# Designing a nanobody against HigB

The target is the bacterial mRNA interferase HigB.

Target sequence: MRVISNKALTAFSMVHRDADAPLQAWRKIVETGAFSNYAELKGAFNATDKVGDFYVFDIGGNKYRVISSIHFNRQMLFVRHVFTHKEYDKWKS

Starting nanobody, numbered sequentially along the chain: QVQLQESGGGLVQAGGSLRLSCAVSGITVSSTEMYWYRQAPGKQRELVAIITSDGSTFYADSAKGRFTISRDNTKNTVYLQMDNLKPEDTAVYYCNAPGRIRFYWGQGTQVTVSS

Structure prediction before any mutation:
Amino acid sequence: MRVISNKALTAFSMVHRDADAPLQAWRKIVETGAFSNYAELKGAFNATDKVGDFYVFDIGGNKYRVISSIHFNRQMLFVRHVFTHKEYDKWKS
Amino acid sequence: QVQLQESGGGLVQAGGSLRLSCAVSGITVSSTEMYWYRQAPGKQRELVAIITSDGSTFYADSAKGRFTISRDNTKNTVYLQMDNLKPEDTAVYYCNAPGRIRFYWGQGTQVTVSS
């Protein structure tokens, strides 16, 4: 599944340097996988939530969130936001 | 509130061209990905084209080489240039954008390609 884009992950990691390793590990798993639906995705990432039309990944032991648009039929994932837990709570409220 | 309004649809003969426009308010078109979808009668809505915030573009196989997505940031508008149109391109075309927690859709514009 193609992640669009790594730029969003690296830009966040420039500010939150301890996010780089877990975000890159997440990207590698997504890009080497072929998830056909939400159930398969949640099998690999069991803390994943669906919020409205978007998918939310828990990264780095609850420290970070990746908010994404996922097109399963095209095998594309769009990184919408990368947040700290605090930023995510504020965004969600 | 995100609002999307499509225009530029109509009747065109096969081999012709149309340019669709999507006027956007409530978000900046360069701050997120923007989409064109289409839905033919009796068919599921299908993705046609994507433009990302950095200007990268992606196309469905059916659109590749014939359609071009673009944007004008000063007008906050997204375009779909459709060339070499075929009868199978007949559909309602929708602009689509992500808001905070859901996607927003325009009302659609009809494109009809006669043989």
């Amino acid at each position: 599944m193609r992640v669009i884009s790594n730029k969003a992950l690296t830009a966040f990691s420039m500010v939150h340097r301890d996010a780089d390793a877990p975000l890159q590990a997440w990207r590698k798993i997504v890009e080497t996988g072929a998830f056909s639906n939400y159930a398969e995705l949640k099998g690999a990432f069991n803390a994943t939530d669906k919020v409205g039309d978007f998918y939310v990944f828990d990264i780095g032991g609850n420290k970070y969130r990746v908010i994404s648009s996922i097109h399963f039929n095209r095998q594309m994932l769009f990184v919408r936001h990368v947040f700290t837990h605090k930023e995510y709570d504020k965004w969600k409220s | 509130q995100v609002q999307l309004q499509e225009s530029g649809g109509g009747l065109v003969q096969a081999g012709g061209s149309l340019r669709l426009s999507c006027a956007v308010s409530g978000i900046t078109v360069s701050s997120t990905e923007m989409y064109w979808y289409r839905q033919a009668p009796g068919k599921q809505r299908e993705l046609v084209a994507i433009i990302t915030s950095d200007g990268s573009t992606f196309y469905a196989d059916s659109a590749k080489g014939r359609f071009t997505i673009s944007r004008d940031n000063t007008k906050n508008t997204v375009y779909l240039q459709m060339d070499n149109l075929k009868p199978e391109d007949t559909a309602v075309y929708y602009c689509n954008a992500p808001g905070r927690i859901r996607f927003y859709w325009g009302q659609g514009t009809q494109v009809t390609v006669s043989s």

All structures and effects on binding described here are computed predictions rather than measurements.

## CDR1, CDR3 and the target's strands

The first design, carrying E33P, P98A and R102S, is predicted to bind more weakly than the starting nanobody, our initial template. In the template, Glu33 of CDR1 hydrogen-bonds to target Ser69 and forms a salt bridge with target Arg80. In CDR3, Pro98 rests against the target's Phe54 and Arg80, while Arg102 only grazes the surface. Proline cannot replace the carboxylate and alanine offers less packing surface, but the variant has no reliable pose, and the three effects cannot be separated.

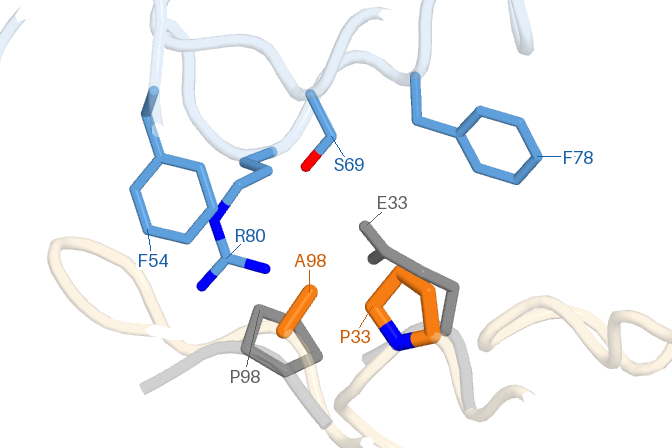
E33P and P98A laid onto the template's pose near target Phe54, Ser69, Phe78 and Arg80, with old side chains gray, new ones orange and target residues blue. Dashes in these pictures mark polar contacts in a single prediction; only those that persist from model to model count as bonds in the text.

The Y35Q variant is expected to bind less strongly. The nanobody's Tyr35 both packs against and hydrogen-bonds to His71, on a target strand. Glutamine can still form hydrogen bonds, yet the complex is no longer modelled with confidence, which suggests that the ring matters.

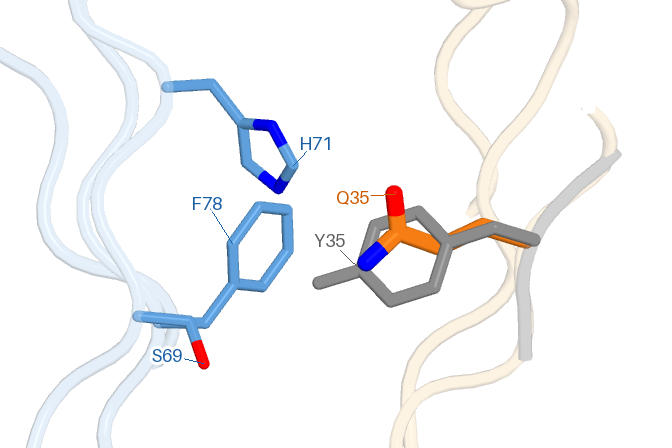
Y35Q with target Ser69, His71 and Phe78.

With T52I, R100L and R102Y together, predicted binding worsens. The template's Thr52 and Arg102 make only glancing contacts, but its Arg100 lies against target Trp91 and hydrogen-bonds to the backbone of Trp91 and Lys92. A leucine side chain cannot donate those bonds. That is one plausible cost, though no dependable pose emerges to check it against.

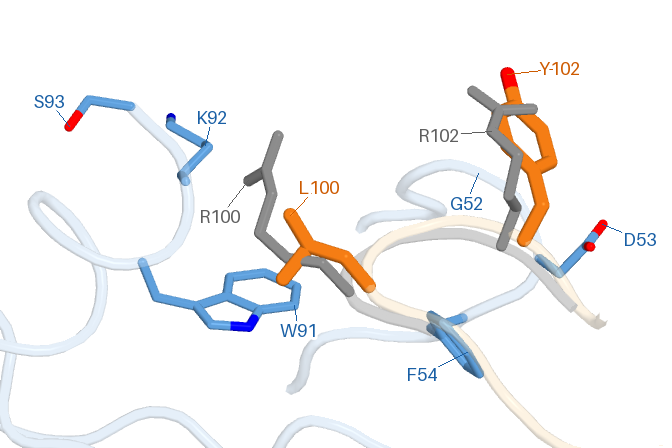
R100L and R102Y with target Asp53, Phe54, Trp91 and Lys92.

Next the nanobody is changed by T32V, and the expected result is enhanced binding. Thr32 in CDR1 hydrogen-bonds to target Arg80, whereas valine, similar in shape but lacking the hydroxyl, just brushes it. Elsewhere, the nanobody's Ile50 gains packing on target Met76, and its Arg100 loses the bond to target Lys92. The threonine's hydrogen bond seems dispensable, and the benefit may come from a small resettling of the interface. This design becomes the template.

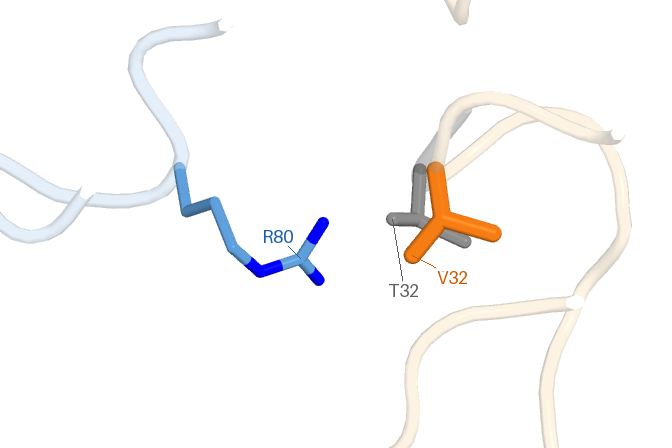
T32V beside target Arg80.

## The rim and the aromatic contacts

In the variant combining D54E, R100K and F103Y, modelled recognition of HigB improves over the template. The nanobody's Asp54, in CDR2, has no lasting contact, but glutamate, one methylene longer, reaches Ser5 in a target loop and hydrogen-bonds to it. Lys100 keeps the arginine's packing and backbone bond at target Trp91. Tyr103, like the phenylalanine, packs on target Asp53 and Phe54 and bonds to Asp53 through its backbone. The nanobody's Ile101 loses its packing on target Trp91. The new bond is an attractive explanation, but no mutation is tested alone, and all three pass into the template.

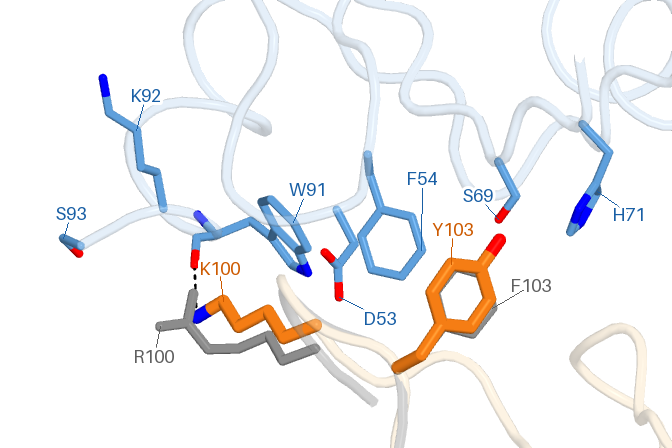
F103Y and R100K with target Asp53, Phe54, Trp91 and Lys92.

The Y35L variant is predicted to show weaker binding than this template. Leucine hardly reaches target His71, so the tyrosine's packing and hydrogen bond both go. Since neither a polar nor an aliphatic substitute serves, the position appears to need tyrosine's combination of reach, flat ring and hydroxyl.

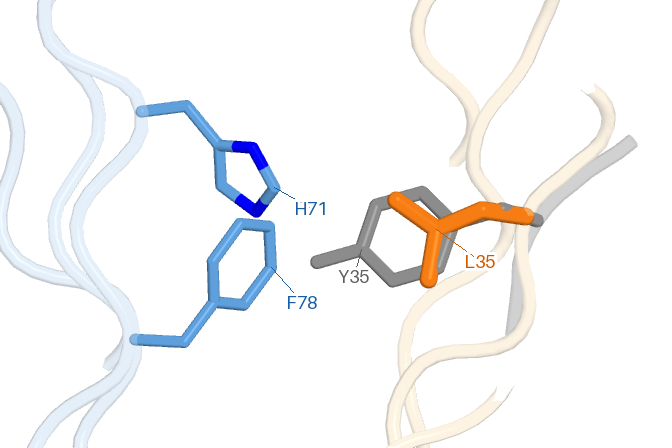
Y35L with target His71 and Phe78.

The P98Y variant is expected to bind far less strongly. Pro98 fits against the target's Phe54 and Arg80, and its ring also restrains the CDR3 backbone. Tyrosine is much bulkier and releases that restraint. Either change could explain why the nanobody no longer finds a convincing pose.

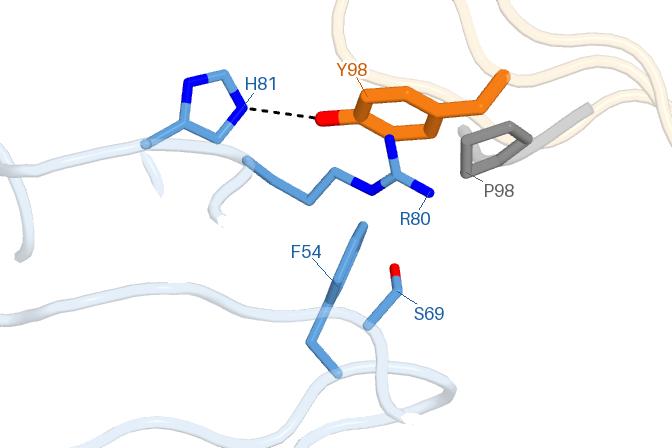
P98Y with target Phe54, Ser69, Arg80 and His81.

With T52I, G99D and Y103W, computed binding worsens sharply. In the template, Thr52 now packs on target Phe78, the backbone of Gly99 hydrogen-bonds to target Arg80, and Tyr103 covers target Asp53 and Phe54. Each replacement adds bulk at an existing contact, so crowding is a reasonable guess. The pose is too uncertain to say where.

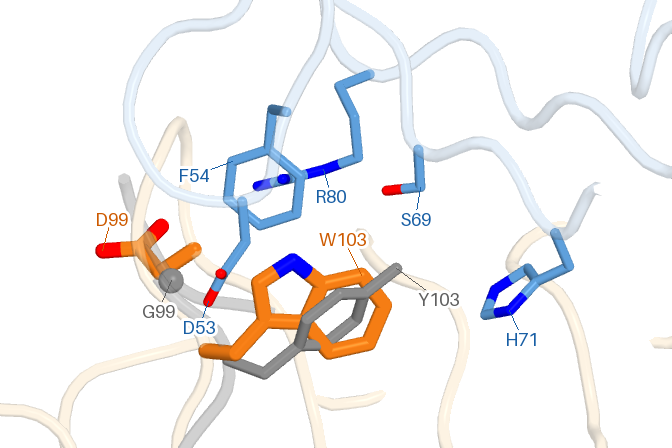
Y103W and G99D laid onto the template's pose near target Asp53, Phe54 and Arg80.

## Around target Phe78 and Arg80

The nanobody is next changed by T52S alone, and a large enhancement of binding is predicted. Serine packs on target Phe78 just as threonine does, so the contacts do not explain the gain. Perhaps removing the methyl group lets CDR2 sit more comfortably against the target strand. Ser52 is carried forward in the new template.

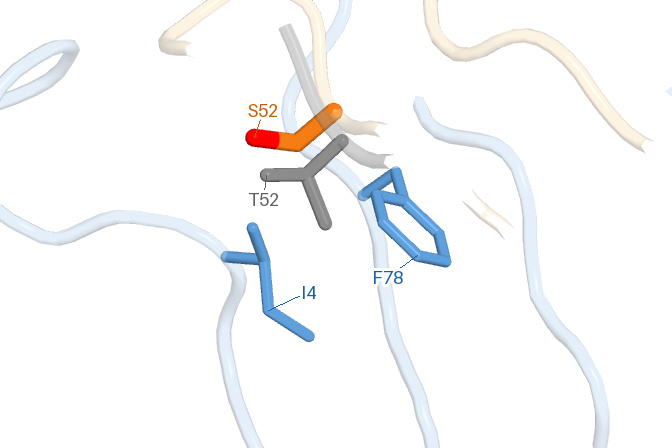
T52S with target Ile4 and Phe78.

In the G99N variant, recognition is expected to be poorer than in the template. Gly99's backbone bond to target Arg80 disappears, and asparagine makes only marginal contact there. The neighbouring CDR3 residues adjust: Lys100 takes up a backbone bond to Arg80, and Ile101 packs on target Val51 and Gly52. These additions do not compensate, possibly because the loop fits best in a conformation that favors glycine.

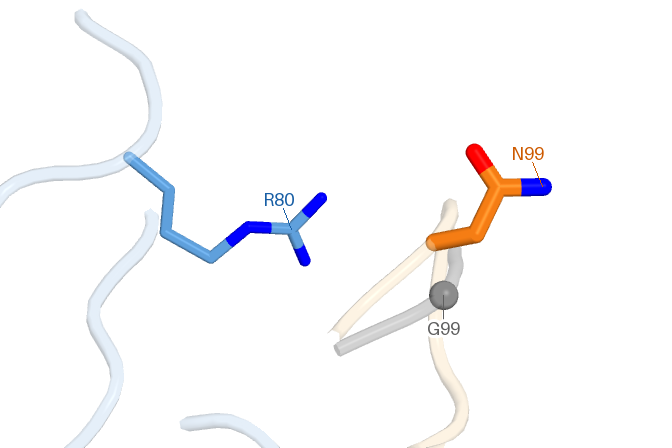
G99N beside target Arg80.

The S52R variant is predicted to bind much more weakly than the template. A long, charged side chain replaces the small serine against target Phe78, and the modelled complex becomes unreliable. Arginine can stack on aromatic rings, but here there is probably too little room, consistent with serine outperforming threonine.

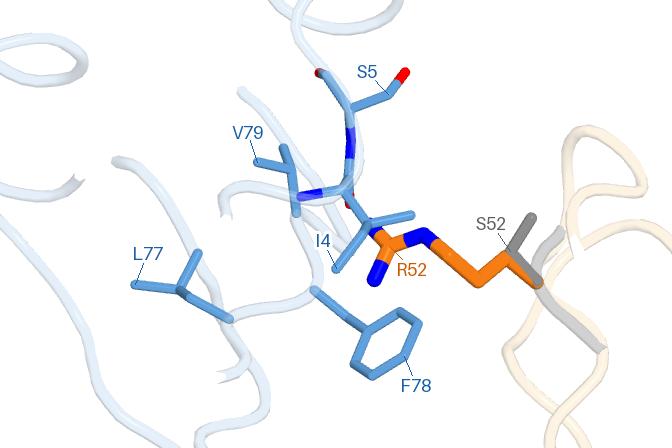
S52R laid onto the template's pose near target Ile4, Ser5 and Phe78.

The E33R variant is expected to bind far less strongly. In the current template, Glu33 hydrogen-bonds to target Ser69 and packs on target Phe78, though it no longer makes the salt bridge seen at the start. Arginine would bring extra length and a positive charge close to target Arg80. Crowding and repulsion are both plausible reasons why no trustworthy pose remains.

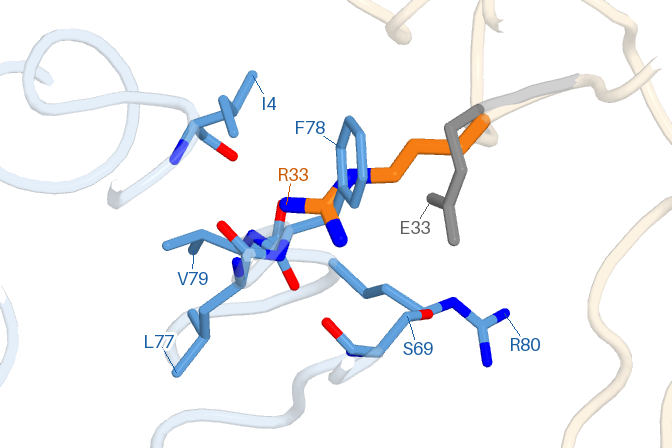
E33R laid onto the template's pose near target Ser69, Phe78 and Arg80.

With P98L, predicted binding worsens greatly. Leucine is hydrophobic and might seem able to take over proline's packing on target Phe54 and Arg80, yet the nanobody cannot be placed with confidence. Together with the tyrosine result, this suggests that a greasy surface is not enough, and that proline's compactness or backbone geometry is what counts.

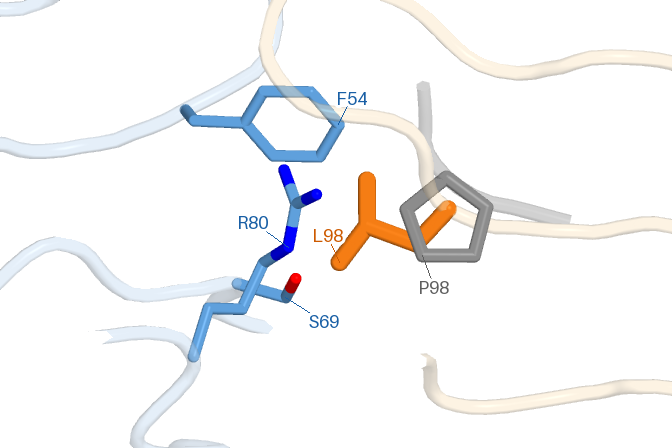
P98L laid onto the template's pose near target Phe54, Ser69 and Arg80.

The nanobody is then changed by S52D, G99R and K100R, and the computed consequence is severe impairment. Asp52 still packs on target Phe78, but Arg99 holds no stable contact in place of glycine's backbone bond. Arg100 gives up the lysine's contacts with target Trp91, bonding instead to target Arg80 through its own backbone and to the backbone of target Ser93.

The changes spread well beyond the mutations. The nanobody's Glu33 trades its bond to target Ser69 for packing and a salt bridge with Arg80. Its Tyr35 loses the hydrogen bond to target His71, on which its Tyr37 now packs, and framework Leu47 comes away from target Arg74. The whole interface seems to have shifted, and regaining a salt bridge does not rescue it. No single mutation can be blamed.

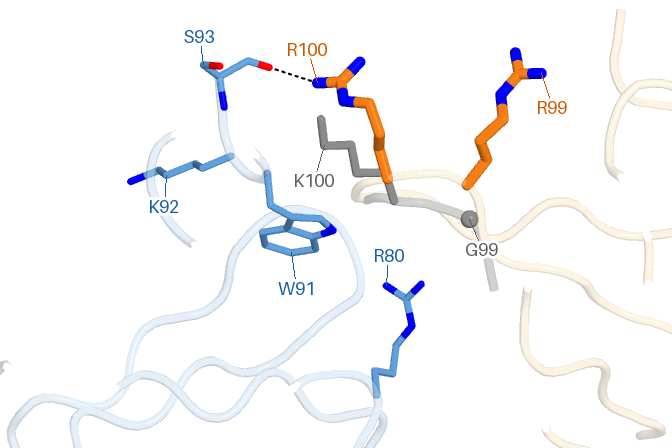
K100R and G99R with target Arg80, Trp91, Lys92 and Ser93.

## Target Asp53, Phe54 and the periphery

In the Y103A variant, predicted recognition is far poorer than in the template. Tyr103 bonds to target Asp53 through its backbone, which alanine could in principle still do. Alanine cannot supply the ring that lies over target Asp53 and Phe54, however, and the pose becomes uncertain. The side-chain packing therefore looks important, perhaps also for holding that backbone in place.

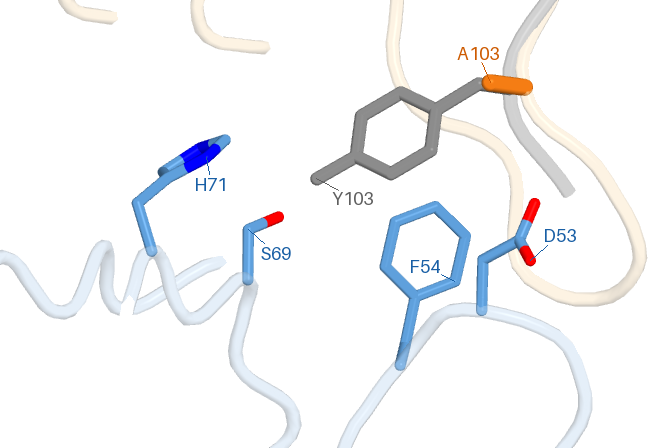
Y103A laid onto the template's pose near target Asp53, Phe54, Ser69 and His71.

The Y103Q variant is also predicted to bind much more weakly than the template. Glutamine offers more length than alanine and a polar tip, but again gives no credible pose. Phenylalanine and tyrosine both make the contacts with target Asp53 and Phe54, so the aromatic ring is the likely requirement.

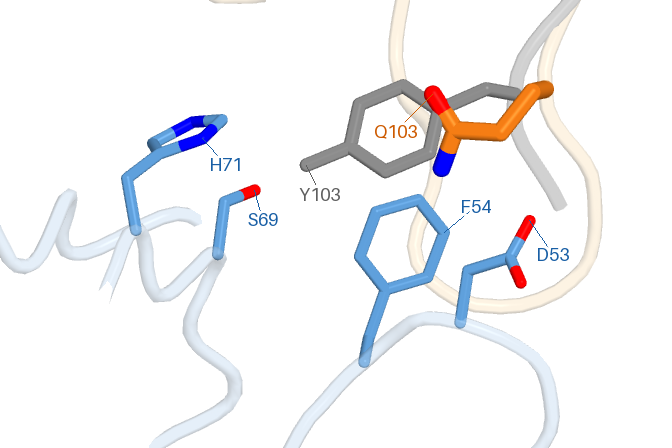
Y103Q laid onto the template's pose near target Asp53, Phe54, Ser69 and His71.

The R102Y variant is expected to bind about as strongly as the template. The nanobody's Arg102 only skims target Asp53 and Phe54, while tyrosine packs on the target loop at Gly52 and Asp53. The added contact brings no clear advantage, suggesting a peripheral, tolerant position, and the template keeps arginine. It also makes R102Y a less likely culprit in the earlier design with T52I and R100L.

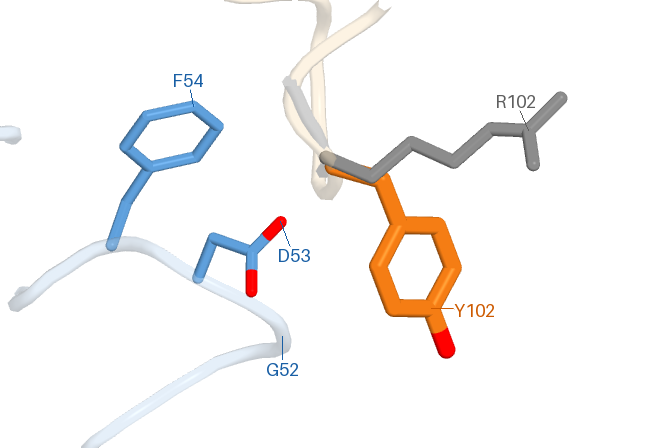
R102Y with target Gly52, Asp53 and Phe54.

With E33L, E54R and I101Y, modelled binding worsens markedly. Leucine cannot make Glu33's hydrogen bond to target Ser69, and arginine reverses the charge of the nanobody's Glu54, which bonds to target Ser5. Ile101 pairs backbone to backbone with target Asp53, something tyrosine need not prevent. With no well-defined pose and three simultaneous mutations, the cause remains open.

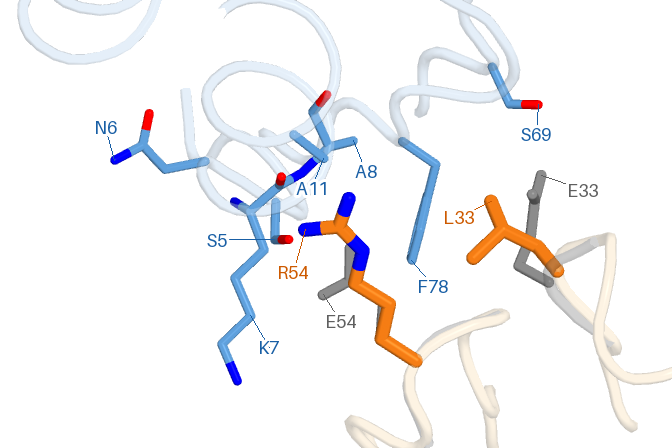
E33L and E54R laid onto the template's pose near target Ser5, Lys7, Ser69 and Phe78.

## The interface as a whole

The best design overall is the template established by T52S, carrying T32V, T52S, D54E, R100K and F103Y, all conservative changes. Its interface is modelled with confidence, and it is predicted to bind far better than the starting nanobody.

Final sequence: QVQLQESGGGLVQAGGSLRLSCAVSGITVSSVEMYWYRQAPGKQRELVAIISSEGSTFYADSAKGRFTISRDNTKNTVYLQMDNLKPEDTAVYYCNAPGKIRYYWGQGTQVTVSS

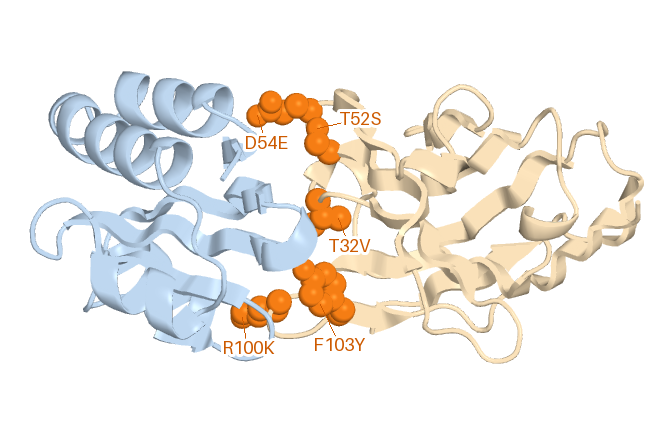
The final complex, with HigB pale blue, the nanobody pale orange and the side chains that differ from the start as orange spheres.

The predictions favor a binder that fits closely against HigB's strands. On the nanobody, that means tyrosine at 35 for target His71, glutamate at 33 for target Ser69 and Phe78, and a small serine at 52 beside Phe78. The nanobody's Ile50 and Phe58 cover target Met76 and Phe78, with Phe58 extending to Arg2 and Ile4, although neither position is varied here.

In CDR3, the predictions favor Pro98 and Gly99 against target Arg80, backbone bonds from 101 and 103 to target Asp53, and tyrosine or phenylalanine at 103 over target Phe54. At the rim, they favor the nanobody's Val32 over threonine, and support Glu54 reaching target Ser5 and Lys100 along target Trp91, though the evidence for those two is joint with F103Y. Position 102 accepts arginine or tyrosine.

They argue against adding bulk at binder positions 52, 98 or 99, reversing the charge at 33, or removing the ring at 35 or 103. An extra contact is not in itself a predicted gain, particularly when it comes at the expense of these.